# Editing a minibinder against a Bacillales sporulation protein

The target was a sporulation protein from Bacillales, or possibly one domain of it: MDKTLGYLREILSNYNDGHNEGRQIYHKLSEGNFTSEGDFVRHLNQKEINFLNKILPNEINYAKEEQDEKRAHELNEVFELLY

The starting design was a minibinder of 68 residues: SELIEKAAKITIKRFMKTSAGKVSNESDLRFYTKTTTIPVADEMGLSFEEEKEVFETAFAILLKIFFQ

In silico complex, binder last:
């Protein structure tokens, strides 16, 4: 699995409860053989895109606060592709 | 369009108040422009495609301000 998508799957594991889109995206990542972030994003529906746009800012900021710049950078790559 | 331009102006103004001091590079600028655009578009009832246009408009202007 692409390292960027690995970070994404890890954060989504925290959204399984009460978040249908979180579970959907998590399963898509786990079962998909995506070769890149772009490939993955092209398989998202609009509800899934909206969900990621709402959670990624906080996850990116949290990574920065922990001084995990690699994680922050990789998550931000996904965030930028959602447009 | 007039709606996109209005939303972009609101986005830029809000960005300057809340986020400009946090910008150290172009990546920061892109990140905070997007995080400002999303709630502006929601408040104005814009579609996702309109939101993307607002972002692109605001970001182009802010790039010139910060990195020209």
């Amino acid at each position: 699995m692409d390292k960027t998508l690995g970070y994404l799957r890890e954060i989504l594991s925290n959204y399984n409860d009460g978040h249908n889109e979180g579970r959907q995206i998590y399963h898509k990542l786990s079962e998909g053989n995506f070769t890149s972030e772009g490939d993955f994003v092209r398989h998202l529906n609009q509800k899934e895109i909206n969900f990621l746009n709402k959670i990624l800012p906080n996850e990116i900021n949290y990574a920065k606060e922990e001084q995990d710049e690699k994680r922050a950078h990789e998550l931000n790559e996904v965030f930028e592709l959602l447009y | 369009s007039e709606l996109i331009e209005k939303a972009a102006k609101i986005t830029i103004k809000r960005f300057m108040k809340t986020s400009a001091g946090k910008v150290s590079n172009e990546s920061d600028l892109r990140f905070y422009t997007k995080t400002t655009t999303i709630p502006v578009a929601d408040e104005m009832g814009l579609s996702f495609e309109e939101e993307k246009e607002v972002f692109e408009t605001a970001f182009a202007i802010l790039l010139k301000i910060f990195f020209q």

The site ran along target helices, from Gln46 to Lys64 and from Asn76 to Leu82, and ended at the loop residue Tyr83. The binder's second helix lay across the target's Asn53, Pro57 and Phe79, with binder Asp28 forming a salt bridge to target Lys64. Its third helix met the target's Gln46, Ile49 and Tyr83.

None of these binders was made or tested, so every structure and binding effect here is a prediction. Each trial edited the best binder so far, called the template, and an edit was carried forward only if it came out ahead.

## 1. Glutamate 51 to threonine

We began in the binder's third helix, changing glutamate 51 to threonine. The glutamate had rested against the target's Tyr83 and formed a hydrogen bond with it.

Predicted binding was much weaker. Thr51 made no lasting target contact, probably because it was too short. The binder's Lys34 also lost its hydrogen bond to target Asn53 and gained others to the backbone of target Glu80 and Leu82.

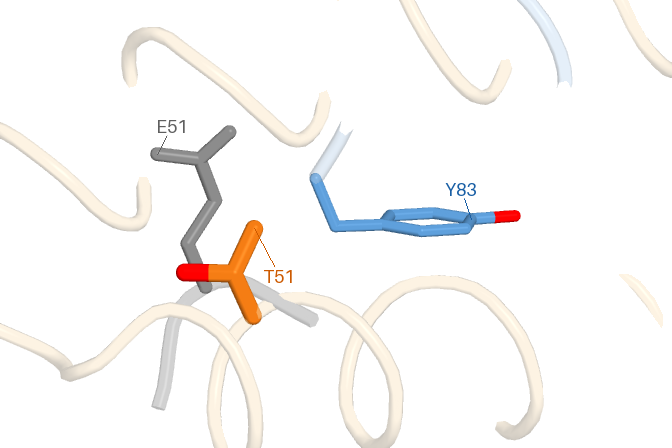
Glutamate 51 to threonine, with the old side chain in gray, the new one in orange and target Tyr83 in blue. The close-ups each come from a single predicted structure, whose polar contacts are dashed; a bond that most other predictions lack is treated as absent in the text.

## 2. Lysine 34 to phenylalanine

In the second helix, the edit was lysine 34 to phenylalanine. The lysine had lain against the target's Phe79 and Tyr83 while hydrogen bonding to Asn53 and the Phe79 backbone.

The variant came out far behind in the prediction. It had no reliable placement on the target, so its contacts could not be read. A phenyl ring cannot donate hydrogen bonds as lysine does, which may explain the loss.

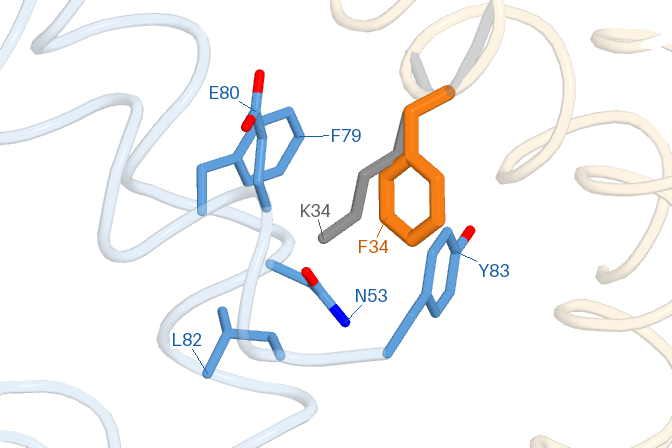
Lysine 34 to phenylalanine, laid onto the template's pose, with target Asn53, Phe79 and Tyr83.

## 3. Lysine 34 to tryptophan

Changing lysine 34 to tryptophan put a larger ring in place of the binder's link between target Asn53 and Phe79.

This was predicted to impair binding severely, and the bound arrangement was uncertain. Tryptophan does carry a hydrogen bond donor, but one fixed in a rigid ring probably could not reach where lysine's flexible tip had.

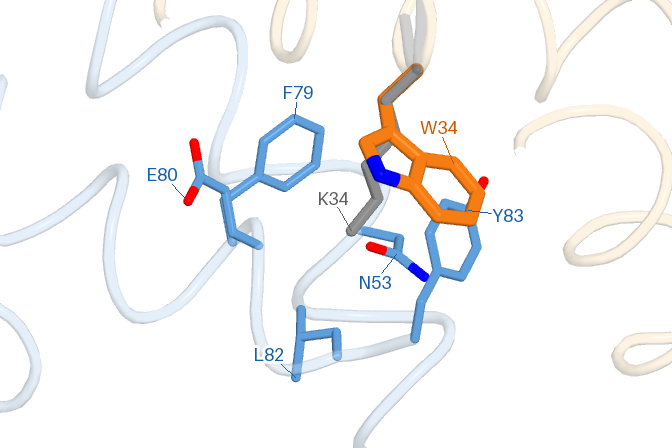
Lysine 34 to tryptophan, superimposed on the template's pose, with target Asn53, Phe79 and Tyr83.

## 4. Glutamate 51 to aspartate

The edit of glutamate 51 to aspartate shortened a hydrogen bonding partner of target Tyr83 by one carbon while keeping its charge.

Predicted binding was weaker, though the loss was smaller than with threonine. Asp51 still touched the tyrosine and hydrogen bonded to it, so the contacts alone did not explain the drop. Perhaps the shorter arm made the bond with poorer geometry.

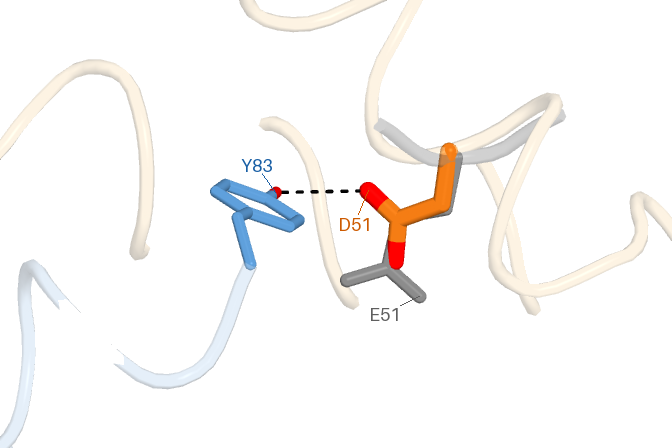
Glutamate 51 to aspartate, shown with target Tyr83.

## 5. Lysine 52 to asparagine

One position along, we changed lysine 52 to asparagine. This lysine had leaned on the target's Tyr83.

The prediction put the variant far behind and gave it no dependable docking position. Lysine's long hydrocarbon stem can cover part of an aromatic ring, and the short, polar asparagine may have lacked the surface to do so.

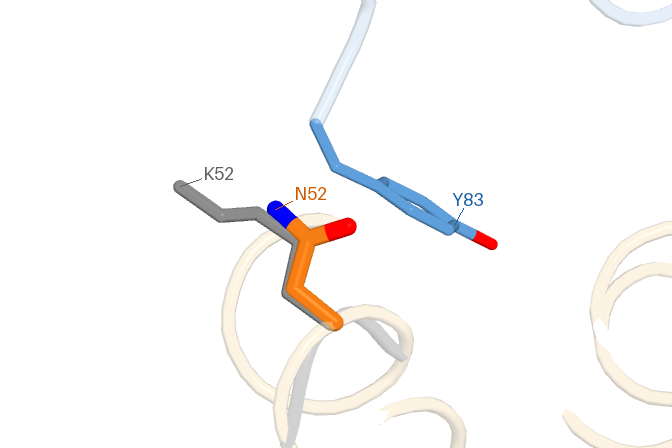
Lysine 52 to asparagine, laid onto the template's pose beside target Tyr83.

## 6. Phenylalanine 48 to tyrosine

Changing phenylalanine 48 to tyrosine added a hydroxyl to a third-helix ring that had nestled against the target's Gln46, Ile49 and Tyr83.

Binding was predicted to be much weaker. Yet Tyr48 kept those neighbors and added a hydrogen bond to the backbone of target Leu82, while binder Ser27 gained one to target Asn76. These contacts did not account for the result, although partly burying a hydroxyl can cost more than its new bond repays.

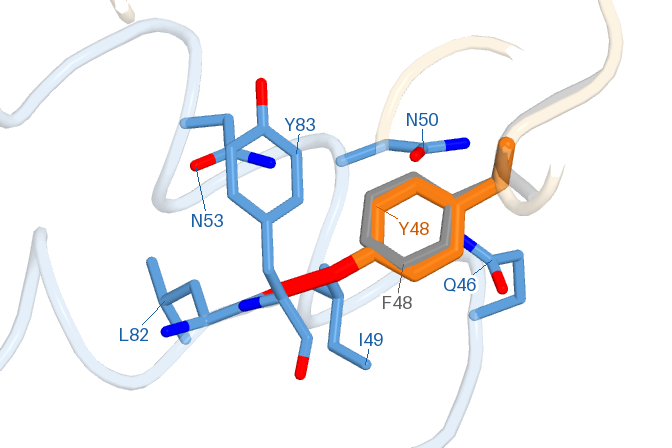
Phenylalanine 48 to tyrosine, with target Gln46, Ile49, Leu82 and Tyr83.

## 7. Isoleucine 38 to tyrosine

Back in the second helix, the edit was isoleucine 38 to tyrosine. The isoleucine had sat against the target's Asn53 and Phe79.

This design fell far behind in the prediction, with no trustworthy model of the complex. A plausible reading was that the long aromatic side chain crowded a space suited to a compact aliphatic one.

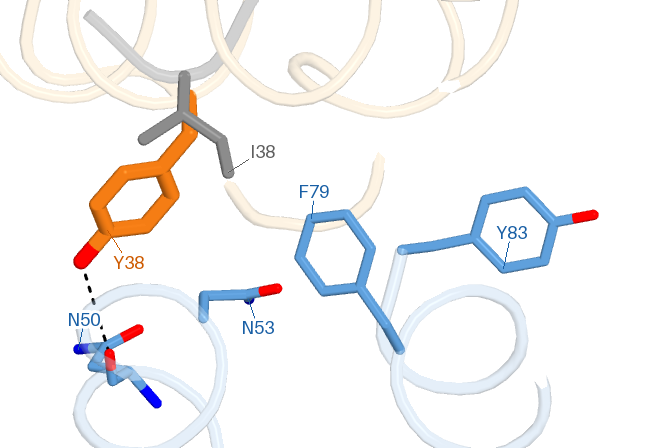
Isoleucine 38 to tyrosine, with target Asn50, Asn53, Phe79 and Tyr83.

## 8. Phenylalanine 55 to glycine

Changing phenylalanine 55 to glycine removed a third-helix side chain that had pressed against target Tyr83.

The edit was predicted to impair binding greatly, and the binder's position became unclear. Glycine offers no ring for packing and also tends to loosen a helix. Either effect could have been responsible.

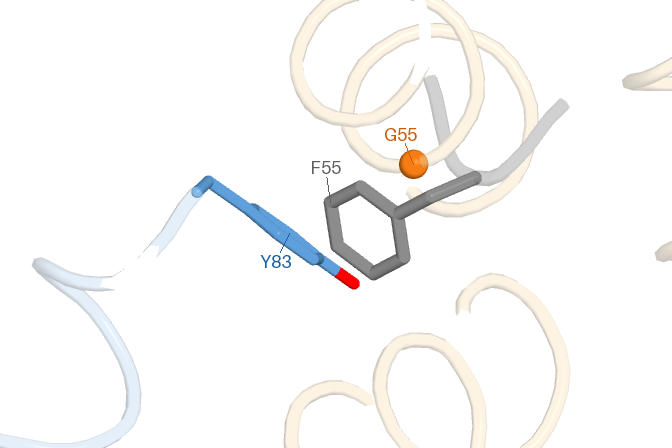
Phenylalanine 55 to glycine, shown with target Tyr83.

## 9. Lysine 34 to leucine

Next came lysine 34 to leucine, a helix-friendly, nonpolar replacement for the residue that touched target Phe79 and Tyr83 and bonded to Asn53 and the Phe79 backbone.

Predicted binding was far weaker, and no convincing complex emerged. Since leucine is smaller than the rings tried earlier, bulk alone seemed an unlikely explanation for the losses here.

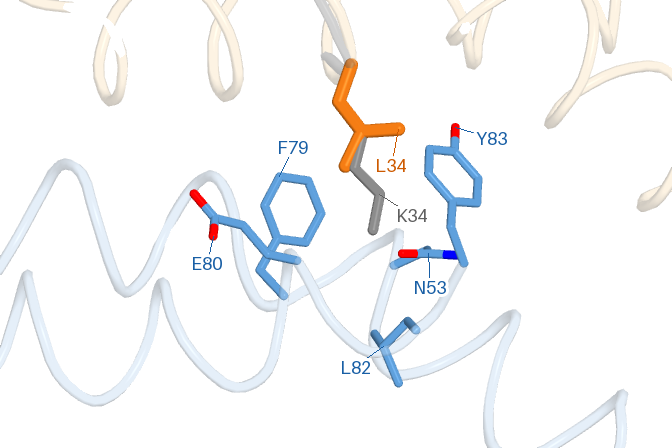
Lysine 34 to leucine, overlaid on the template's pose, with target Asn53, Phe79 and Tyr83.

## 10. Glutamate 51 to phenylalanine

With glutamate 51 to phenylalanine, target Tyr83 was offered an aromatic neighbor in place of a hydrogen bonding partner.

The variant finished far behind in the prediction and could not be placed with any certainty. Aromatic rings can stack, but this position apparently depended on accepting a hydrogen bond from the tyrosine.

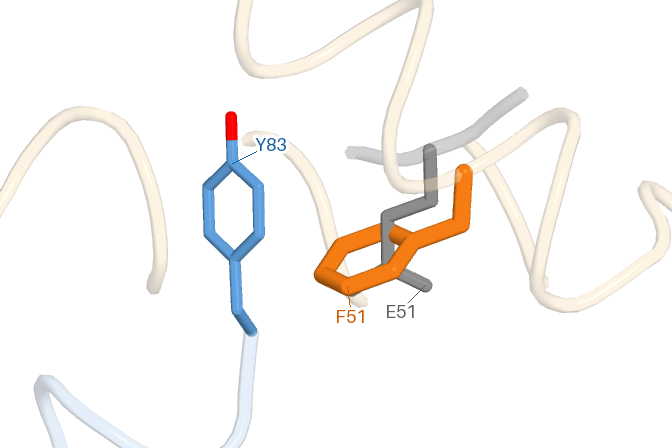
Glutamate 51 to phenylalanine, shown with target Tyr83.

## 11. Lysine 34 to methionine

Changing lysine 34 to methionine kept a long, flexible chain like the one that had lain along target Phe79 and Tyr83, without the amine that bonded to Asn53 and the Phe79 backbone.

Much weaker binding was predicted, with no well-defined bound position. Methionine comes close to lysine in shape, so this was the clearest suggestion that the charged tip mattered. Every replacement tried here lacked it.

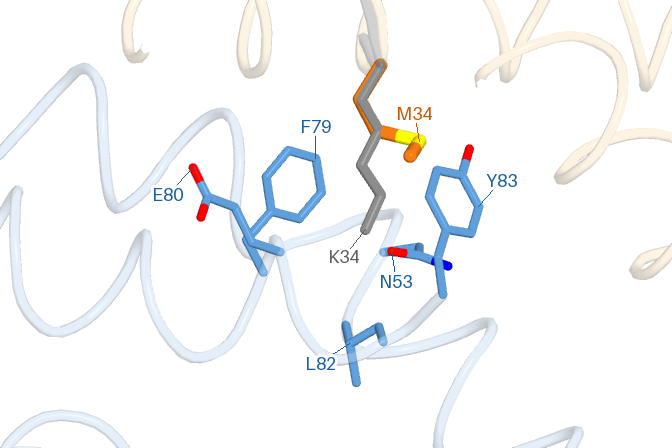
Lysine 34 to methionine, laid onto the template's pose, with target Asn53, Phe79 and Tyr83.

## 12. Glutamate 51 to methionine

The edit of glutamate 51 to methionine roughly preserved the length of the side chain that touched and hydrogen bonded to target Tyr83, but made it nonpolar.

It was predicted to impair binding sharply, leaving the interface unresolved. Taken with threonine, aspartate and phenylalanine, this suggested that the carboxylate mattered most, and that glutamate's length positioned it best.

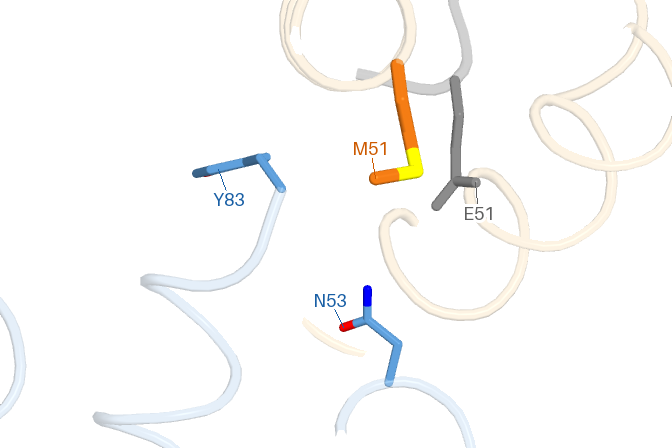
Glutamate 51 to methionine, with target Asn53 and Tyr83.

## 13. Aspartate 42 to glutamine

We then changed aspartate 42 to glutamine, removing a negative charge from the second helix. The aspartate had made no persistent contact with the target.

Predicted binding was stronger, and this design became the template. Gln42 made no persistent contact either, but binder Ser27 gained a hydrogen bond to target Asn76. That bond had also appeared in the losing Tyr48 variant, so it was no guarantee of a gain. Glutamine generally suits helices better than aspartate and may have steadied this one.

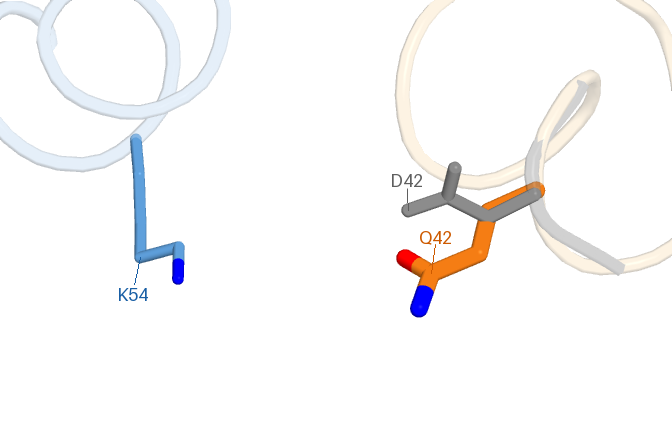
Aspartate 42 to glutamine, shown with target Lys54.

## 14. Phenylalanine 31 to tryptophan

On the template carrying Gln42, the edit was phenylalanine 31 to tryptophan. This second-helix ring had fitted among the target's Pro57, Ile60, Asn61 and Phe79.

In the prediction, the variant came out far behind. Trp31 kept those contacts except the one with Asn61. Binder Phe48 picked up target Leu82, but binder Asp28 lost its salt bridge to target Lys64, and binder Ser27 its bond to target Asn76. The larger ring may have pushed that end of the helix away.

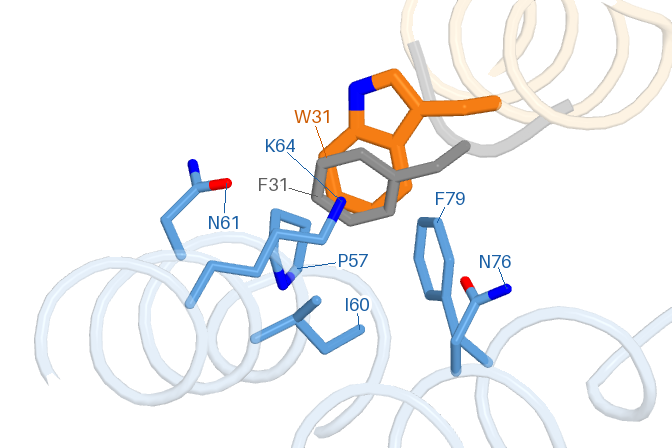
Phenylalanine 31 to tryptophan, with target Pro57, Ile60, Asn61, Lys64, Asn76 and Phe79.

## 15. Isoleucine 38 to leucine

Changing isoleucine 38 to leucine moved the branch point of a side chain that had rested on target Asn53 and Phe79.

The edit was predicted to impair binding, though less than tyrosine had. Leu38 touched the same residues, so the contacts offered no explanation. Both replacements were consistent with a space that suited isoleucine's particular shape.

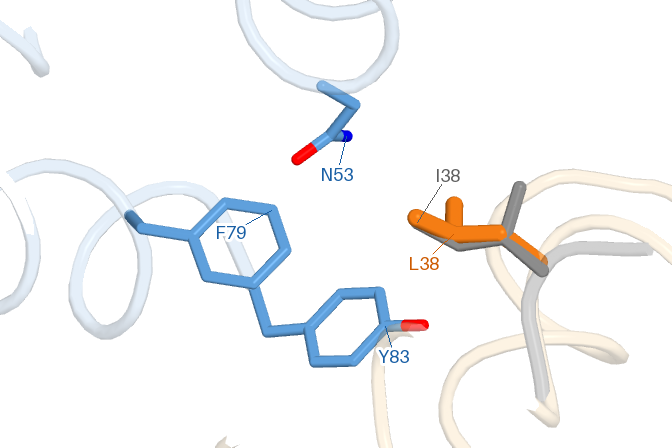
Isoleucine 38 to leucine, with target Asn53, Phe79 and Tyr83.

## 16. Threonine 37 to asparagine

Next door in the second helix, we changed threonine 37 to asparagine. The threonine had only grazed target Tyr83.

This variant came out ahead in the prediction, and the edit was kept. Asn37 formed a hydrogen bond to the tyrosine while the other contacts held. Its amide reaches farther than threonine's hydroxyl, which probably brought the bond within range.

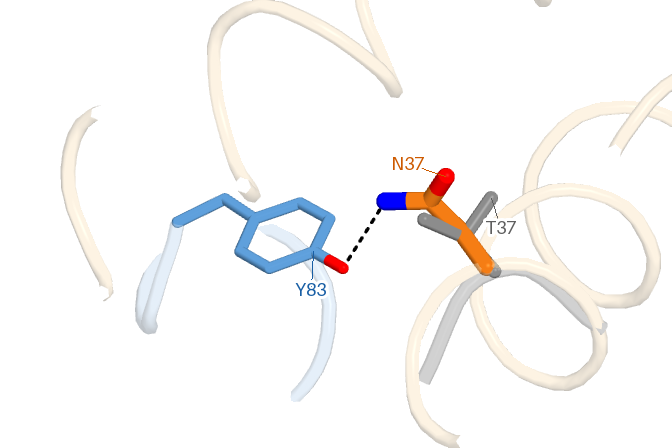
Threonine 37 to asparagine, shown with target Tyr83.

## What the predictions favored

The best design combined aspartate 42 to glutamine with threonine 37 to asparagine. Its predicted binding was much stronger than the starting design's, and its interface was modelled with confidence.

Its sequence was: SELIEKAAKITIKRFMKTSAGKVSNESDLRFYTKTTNIPVAQEMGLSFEEEKEVFETAFAILLKIFFQ

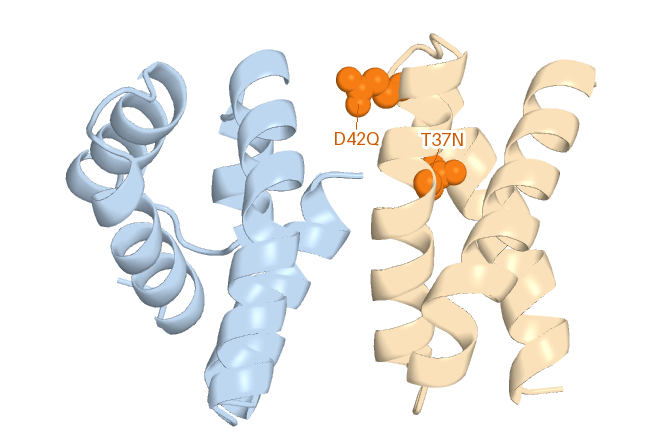
The whole final complex, with the target in pale blue, the binder in pale orange, and the edited Asn37 and Gln42 as orange spheres.

The predictions favored a binder that surrounded the target's Tyr83. On the binder's side, that meant phenyl rings at 48 and 55, a long lysine stem at 52, and hydrogen bonds from glutamate at 51 and asparagine at 37.

Along the second helix, they favored lysine at 34, bonding to target Asn53 and the Phe79 backbone, between a phenylalanine at 31 and an isoleucine at 38. Glutamine was preferred to aspartate at 42, outside the direct contacts. Binder Ser27, Asp28, Arg30 and Thr35 also met the target, but were never edited.

The edits to avoid, by these predictions, were those that replaced the charged tips at 34 and 51, shortened the side chains at 51, 52 or 55, or enlarged those at 31, 38 or 48. At 38, even a change of branching was disfavored.